Client: The site on my target, the PurS protein of phosphoribosylformylglycinamidine synthase from unclassified Elusimicrobiota, features a cysteine on a helix, right beside a leucine.

The target sequence is MAEAVLIEVSTRTRARKAAAAKRVNALLASWDLGRVSCLNVSKLYRIHGGLSPGRVETVARDLLSDPIVEDYSIDRAPLKKGTVFADVWYKAGVTDAVGESVLGAIGCLGISGAESASSGVRYEFSSGPASDASEKLPGFAKRELLNPLVQECRIRKP

My starting minibinder is SLSEHQRRVLLKISKLYIRLLQADEEEKKILYKKAKAEFAKISLQEVKDYKKGKAKKQPGIQAYQNAVDFMKKVLKLEPDLANGLN

Predicted structure:
């Protein structure tokens, strides 16, 4: 299997991140999960193949993000205690039009080495250190943040 | 191969198309308006550059023309375009 790189693109300011997370935080409250905050909703892109780090940087910066209002990160992992990532992806065999278009655009820009691309959404949650509410987040994500017929969620913690 | 100008046009079109595919209906309306404005600026600039002699070679690279034709199609199609184009 070719190595994969994960690119995350999100709005830069706290206010814009809060606006992006507004619907998710309302849903958390309706589940009596108000102890958990959604800090951000970001776009994910996973690219398989042998792209050099410089080419990955070019794709993230020039194709996938708007440098005026967005930040990107490459292979960012959850490090802070209480952090939970819920990453939503299409299931295998489901058409991912965004991923296909990302792969096509990379090729049209003359960047070789990419073999496939997938698109997803990251929901970043934070909870208090004494709370067990994060144990409910996988079920919350499955019921509220994806269509289980065509999408799956991967949970990542520190 | 693509000229620097053609590459910048292709990049702008690619960015807009990817965002269009991810957009909800309200954002699609904004993106269509932006795409029309960007296409108009690019077409006008190409004519100006050619008339001033700055573009010493005629635009004609097939990849550039394909990108322009693709953007024209996006601008003329209804919001359901994103579901039908891959």
């Amino acid at each position: 299997m070719a190595e994969a790189v994960l690119i995350e693109v999100s709005t830069r300011t706290r206010a814009r991140k809060a606006a992006a997370a507004k619907r998710v935080n309302a849903l958390l409250a309706s589940w009596d999960l108000g102890r958990v905050s959604c800090l951000n909703v970001s776009k994910l892109y996973r690219i398989h193949g042998g792209l050099s780090p410089g080419r990955v940087e070019t794709v993230a910066r020039d194709l996938l993000s708007d440098p005026i209002v967005e930040d990107y990160s490459i292979d960012r992992a959850p490090l802070k205690k209480g952090t939970v990532f819920a990453d939503v992806w299409y299931k295998a065999g489901v058409t991912d039009a965004v991923g296909e278009s990302v792969l096509g655009a990379i090729g049209c820009l003359g960047i070789s080495g990419a073999e496939s691309a997938s698109s997803g959404v990251r929901y970043e949650f934070s909870s208090g250190p004494a709370s067990d509410a994060s144990e409910k987040l996988p079920g919350f994500a499955k019921r509220e943040l994806l269509n289980p017929l065509v999408q799956e969620c991967r949970i990542r913690k520190p | 191969s693509l000229s620097e100008h053609q590459r910048r046009v292709l990049l702008k079109i690619s960015k807009l198309y990817i965002r269009l595919l991810q957009a909800d209906e309200e954002e699609k309306k904004i993106l269509y308006k932006k795409a029309k404005a960007e296409f108009a600026k690019i077409s006008l600039q190409e004519v100006k550059d050619y008339k001033k002699g700055k573009a010493k070679k005629q635009p004609g690279i097939q990849a550039y023309q394909n990108a322009v034709d693709f953007m024209k199609k996006v601008l003329k199609l209804e919001p359901d375009l994103a579901n039908g184009l891959n």

How do they meet?

Consultant: All structures and outcomes here are model predictions, untested by experiment. The binder's first helix lays L10 against target C108 and L109, L11 against D62, L63 and L109, and I18 against L63, S101 and V102. Binder Y17 touches target S101, and L21 covers A97 and V98. Binder K15, R19 and Q22 hydrogen-bond to the target's S65 backbone, L64 backbone and Y45, respectively, and R19 forms a salt bridge with E70.

Client: Taking that as the working design, what does R7M/L21K/L85I do?

Consultant: Predicted binding is weaker. M7 settles against target L109, but K21 keeps only V98 and loses A97, while position 85 stays off the interface. A charge may suit that nonpolar patch poorly.

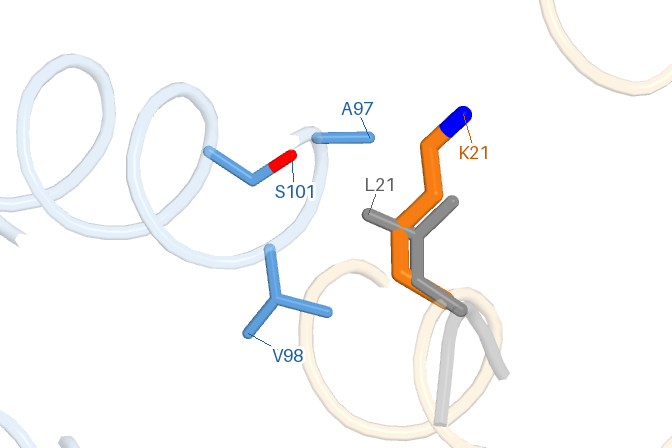
L21K near target A97, V98 and S101, with the old side chain gray, the new one orange and target residues blue. These views use one predicted model apiece and draw its polar contacts as dashes; the text follows the consensus of the predictions, so the two can differ.

Client: And L11I/L21I/L85R?

Consultant: This variant is a poorer predicted binder. I21 preserves leucine's contacts and R85 makes none, but I11 retains only target L109. Branching nearer the backbone may keep it from reaching D62 and L63.

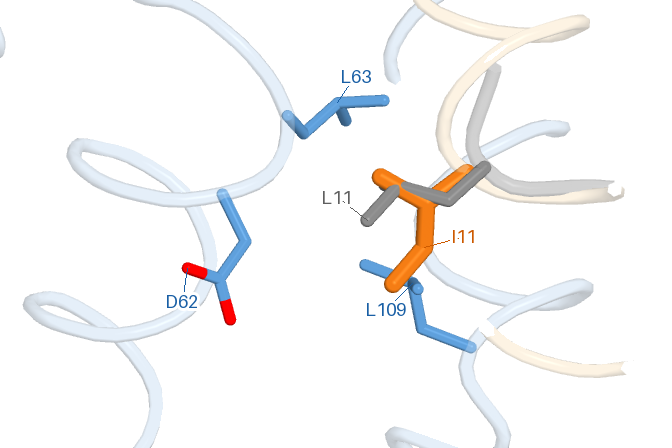
L11I beside target D62, L63 and L109.

Client: What about L11A/R19K?

Consultant: Predicted binding is about the same. A11 only grazes its target neighbors, and K19 keeps the E70 salt bridge without the L64 hydrogen bond. New contacts, from binder R7 to the target's L109 backbone and K15 to S65, may compensate.

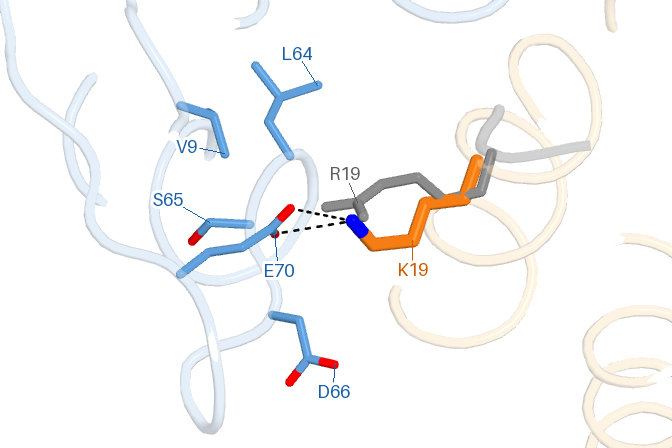
R19K near target L64, S65 and E70.

Client: How does K15H/R19Y/L21R fare?

Consultant: It brings a large predicted loss, with no reliable docking to inspect. The mutations remove the lysine and arginine that bond to the target backbone and put a charge by V98, so the cause could be shared.

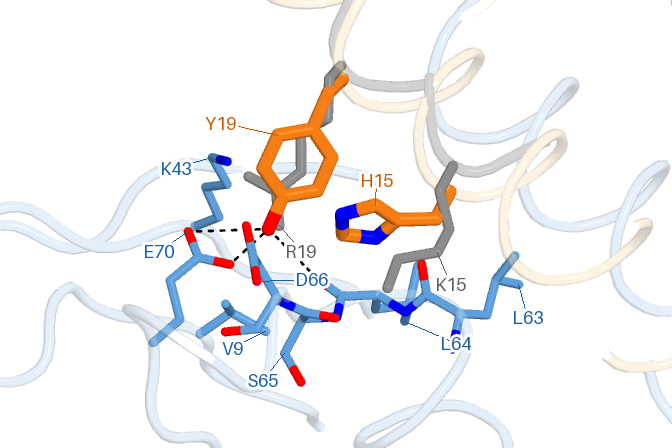
R19Y and K15H near target L63, L64, S65 and E70.

Client: Suppose we take L11K/Q22T.

Consultant: That is expected to be a much weaker binder, and its placement is uncertain. Lysine brings a charge between target L63 and L109, while threonine is probably too short for glutamine's hydrogen bond to Y45.

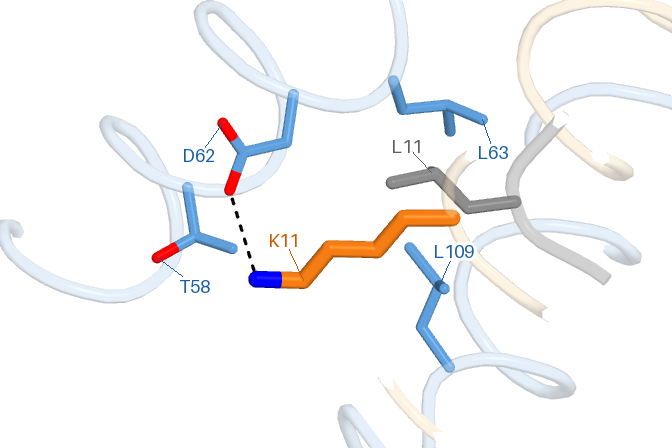
L11K among target D62, L63 and L109.

Client: S14R/L21F?

Consultant: Predicted binding is far weaker, with no trustworthy arrangement. Binder S14 sits close to target L63 and A105, where arginine may not fit, though the ring at 21 could also contribute.

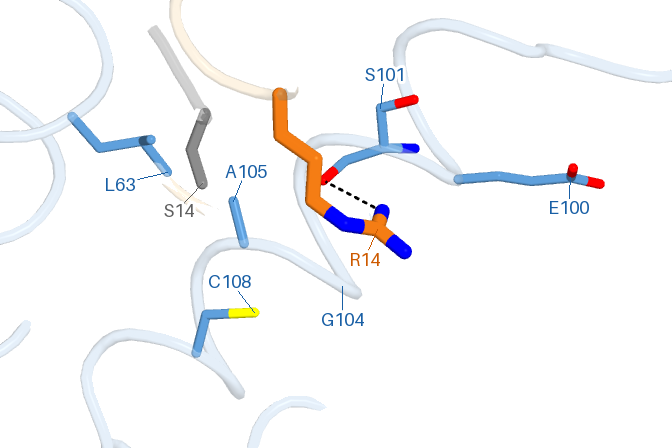
S14R near target L63, G104 and A105.

Client: What happens with K15R/N86I?

Consultant: There is no clear predicted change. R15 keeps lysine's contacts with target L63 and S65 and adds a hydrogen bond to the D62 backbone, without evident benefit. Position 86 has no lasting contact either way.

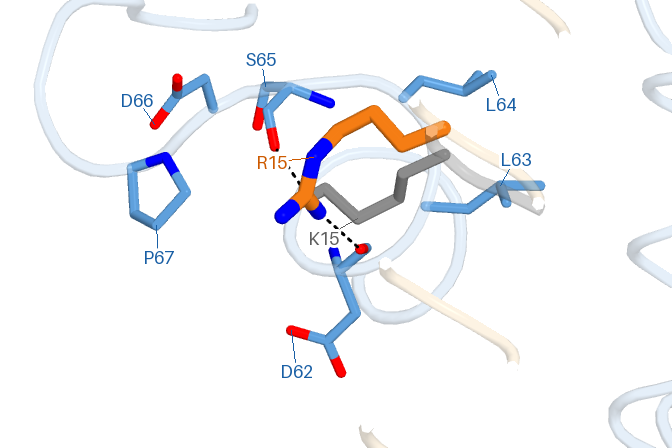
K15R beside target D62, L63 and S65.

Client: And K15W/Y17S?

Consultant: Predicted binding stays roughly level. W15 trades a hydrogen bond for contact along target L64, S65 and D66. S17 lets go of target S101, but binder F70 now touches it, and binder R7 pairs with D62, perhaps offsetting the losses.

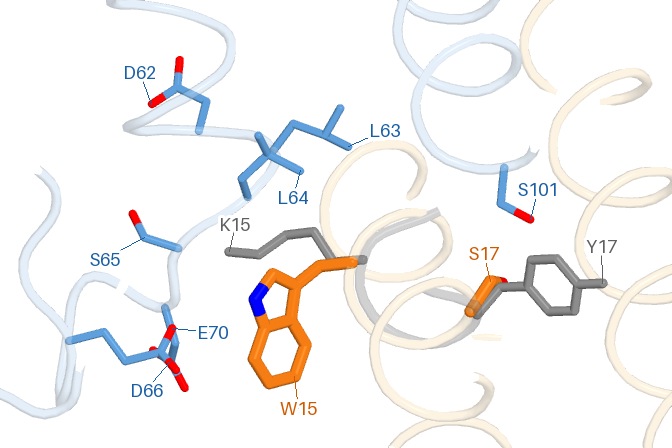
K15W and Y17S near target L64, S65, D66 and S101.

Client: What of L11R/R19K/L21F?

Consultant: It is a much poorer predicted binder, with no dependable model of the complex. R19K was tolerated alongside L11A, so suspicion falls on the charge replacing leucine by target L63 and L109, or on F21.

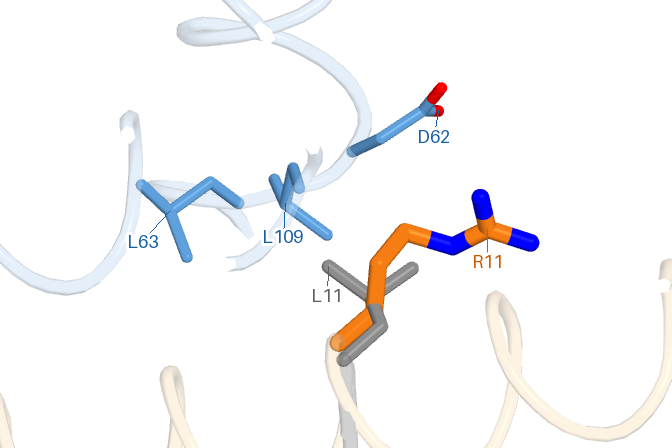
L11R against target D62, L63 and L109.

Client: How about L2Y/L10V/I18V?

Consultant: That gives a predicted loss. V10 keeps target C108 but drops L109, and Y2 loses a faint touch on C108. Both V18 and the unchanged L11 part from target L63, suggesting that shorter side chains leave it poorly covered.

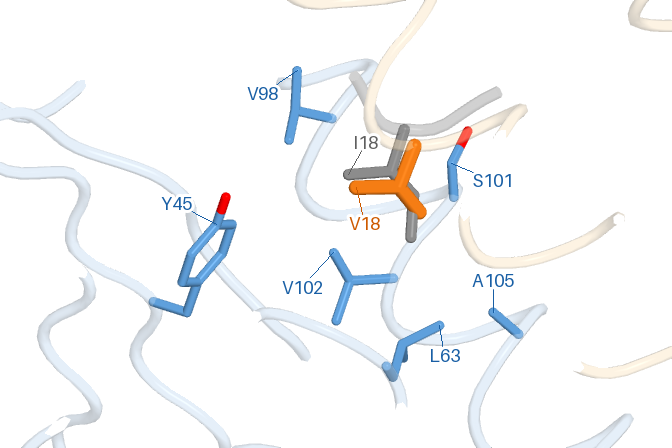
I18V near target L63, S101 and V102.

Client: And L10T/K15M/I18A?

Consultant: Predicted binding is much weaker, and the binding mode is unresolved. T10 and A18 offer less nonpolar surface to target C108, L63 and V102, and methionine cannot donate lysine's hydrogen bond. Their shares cannot be separated.

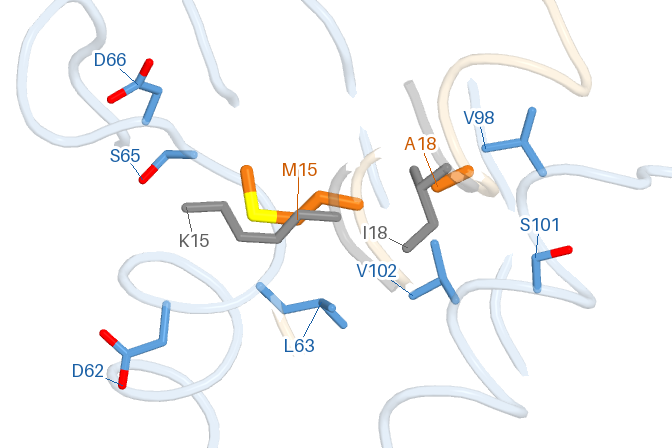
K15M and I18A near target L63, S65 and V102, with the variant laid onto the earlier design's pose.

Client: What does K15E/Q22M/N86H give?

Consultant: A large predicted loss, without a credible docked structure. Glutamate may be repelled by target D62 and D66, and M22 gives up the amide that bonded to Y45. Position 86 was outside the interface.

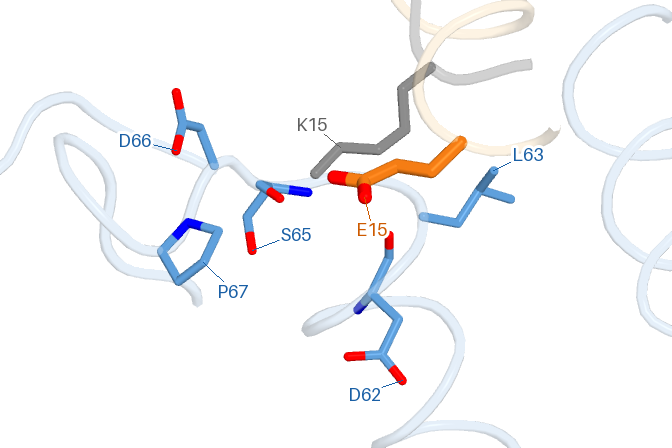
K15E near target D62, S65 and D66.

Client: What about S43D/K51F?

Consultant: This variant is expected to be a much stronger binder and becomes the working design. Binder D43, like the serine, makes no steady contact. On the third helix, K51 also made none, but F51 lies against target C108. The fourth helix gains contacts too, with A63 on target S112, N66 on L103 and A67 on G107. A ring suits cysteine's nonpolar side chain and may draw those helices in, although D43 could contribute.

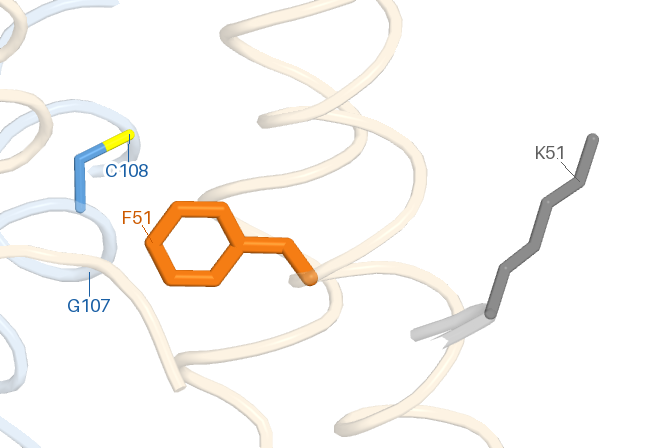
K51F near target G107 and C108, with the old binder laid onto the new pose.

Client: From there, how does I18K/K73T do?

Consultant: Predicted binding is far weaker, and the binder cannot be placed reliably. K18 would bury a charge by target L63 and V102, while T73 removes the fourth helix's salt bridge to target E100. Either could be costly.

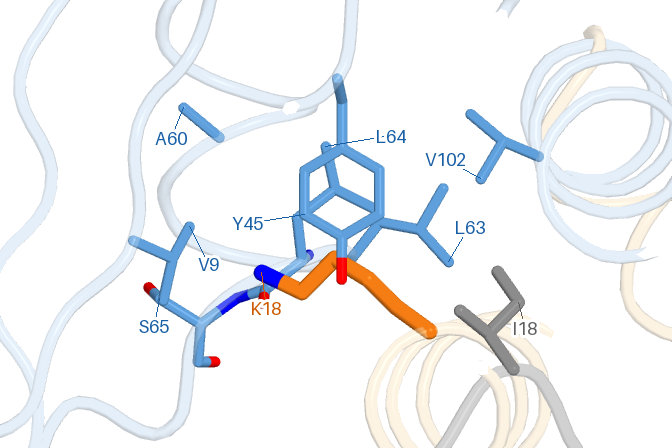
I18K near target L63 and V102, with the variant laid onto the earlier design's pose.

Client: And R19Y/F51Q?

Consultant: It is a far poorer predicted binder. Y19 hydrogen-bonds to target E70 and the L64 and D66 backbones, but cannot keep the salt bridge. Q51 leaves C108, and the fourth helix releases target S112 and L103. That fits a role for F51, without isolating it.

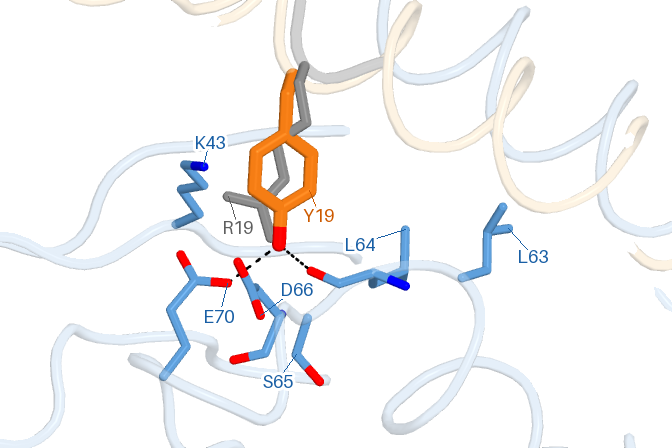
R19Y near target L64, D66 and E70.

Client: What happens with R19L/L21F?

Consultant: A large predicted loss follows. L19 merely brushes target K43, forfeiting the bonds to E70 and L64, while F21 touches V98 as leucine did. The binder shifts and loses its contacts with target S112 and L103, possibly because arginine helped position it.

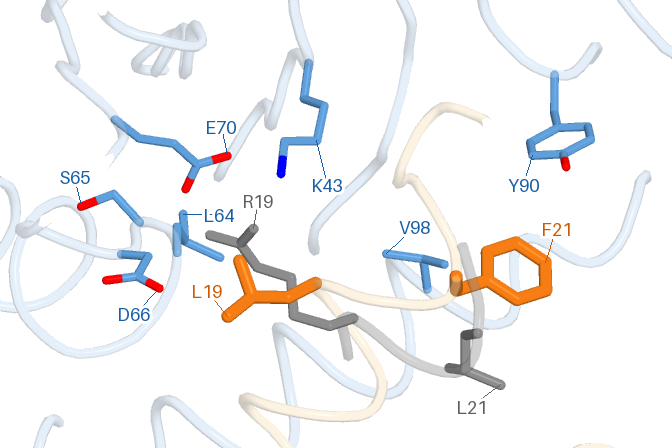
R19L and L21F near target K43, E70 and V98.

Client: L10Y/S14A?

Consultant: Predicted binding is much weaker. A14 makes the same light contacts as serine, while Y10 spreads from target C108 onto A105 and L109. However, the binder moves, F51 leaves C108, and the contacts with target S112 and L103 vanish. Tyrosine may crowd out that wider interface.

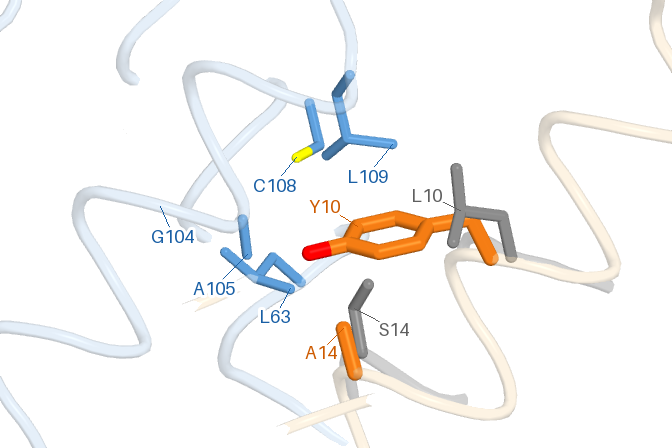
L10Y and S14A near target L63, A105, C108 and L109.

Client: And K48Y/G53S/P79F?

Consultant: That is a predicted gain, and it is carried forward. None of these positions steadily touches the target before or after, so contacts do not explain it. Replacing glycine and proline might steady the binder's helices, but that is conjecture.

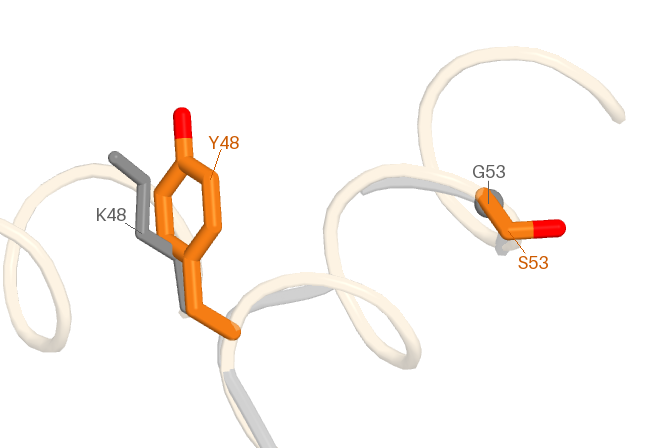
K48Y and G53S, with no target residue close enough to be drawn.

Client: Which design is best overall?

Consultant: That one, carrying S43D/K48Y/K51F/G53S/P79F. It is expected to be a much stronger binder than the start, and its interface is modelled with confidence.

Its sequence is SLSEHQRRVLLKISKLYIRLLQADEEEKKILYKKAKAEFAKIDLQEVYDYFKSKAKKQPGIQAYQNAVDFMKKVLKLEFDLANGLN

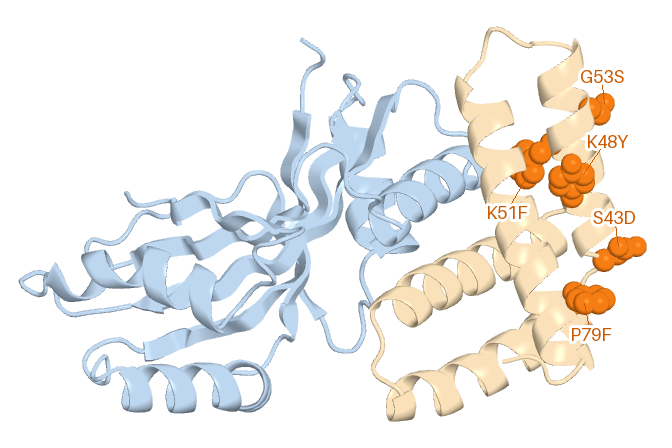
The final complex, with the target pale blue, the binder pale orange and side chains that differ from the start as orange spheres.

Client: So what does this target want from a binder?

Consultant: The predictions favor keeping the first helix's interface and adding nonpolar contact around target C108, where binder L10, F51, A67, F70 and M71 gather. They favor I18 against target L63 and V102, leucine at 21 over V98, and leucine at 11, though alanine passed in one combination. On the polar side, they favor a positive residue at binder 19 for target E70, and retaining Q22 for Y45 and K73 for E100. Binder position 15 accepts lysine, arginine or tryptophan, and Y17 appears replaceable.

They disfavor charges at binder 11, 18 and 21, smaller side chains at 10 and 18, an acid at 15, and extra bulk at 10, 14 and 21. Because every variant combines mutations, each of these preferences is an inference.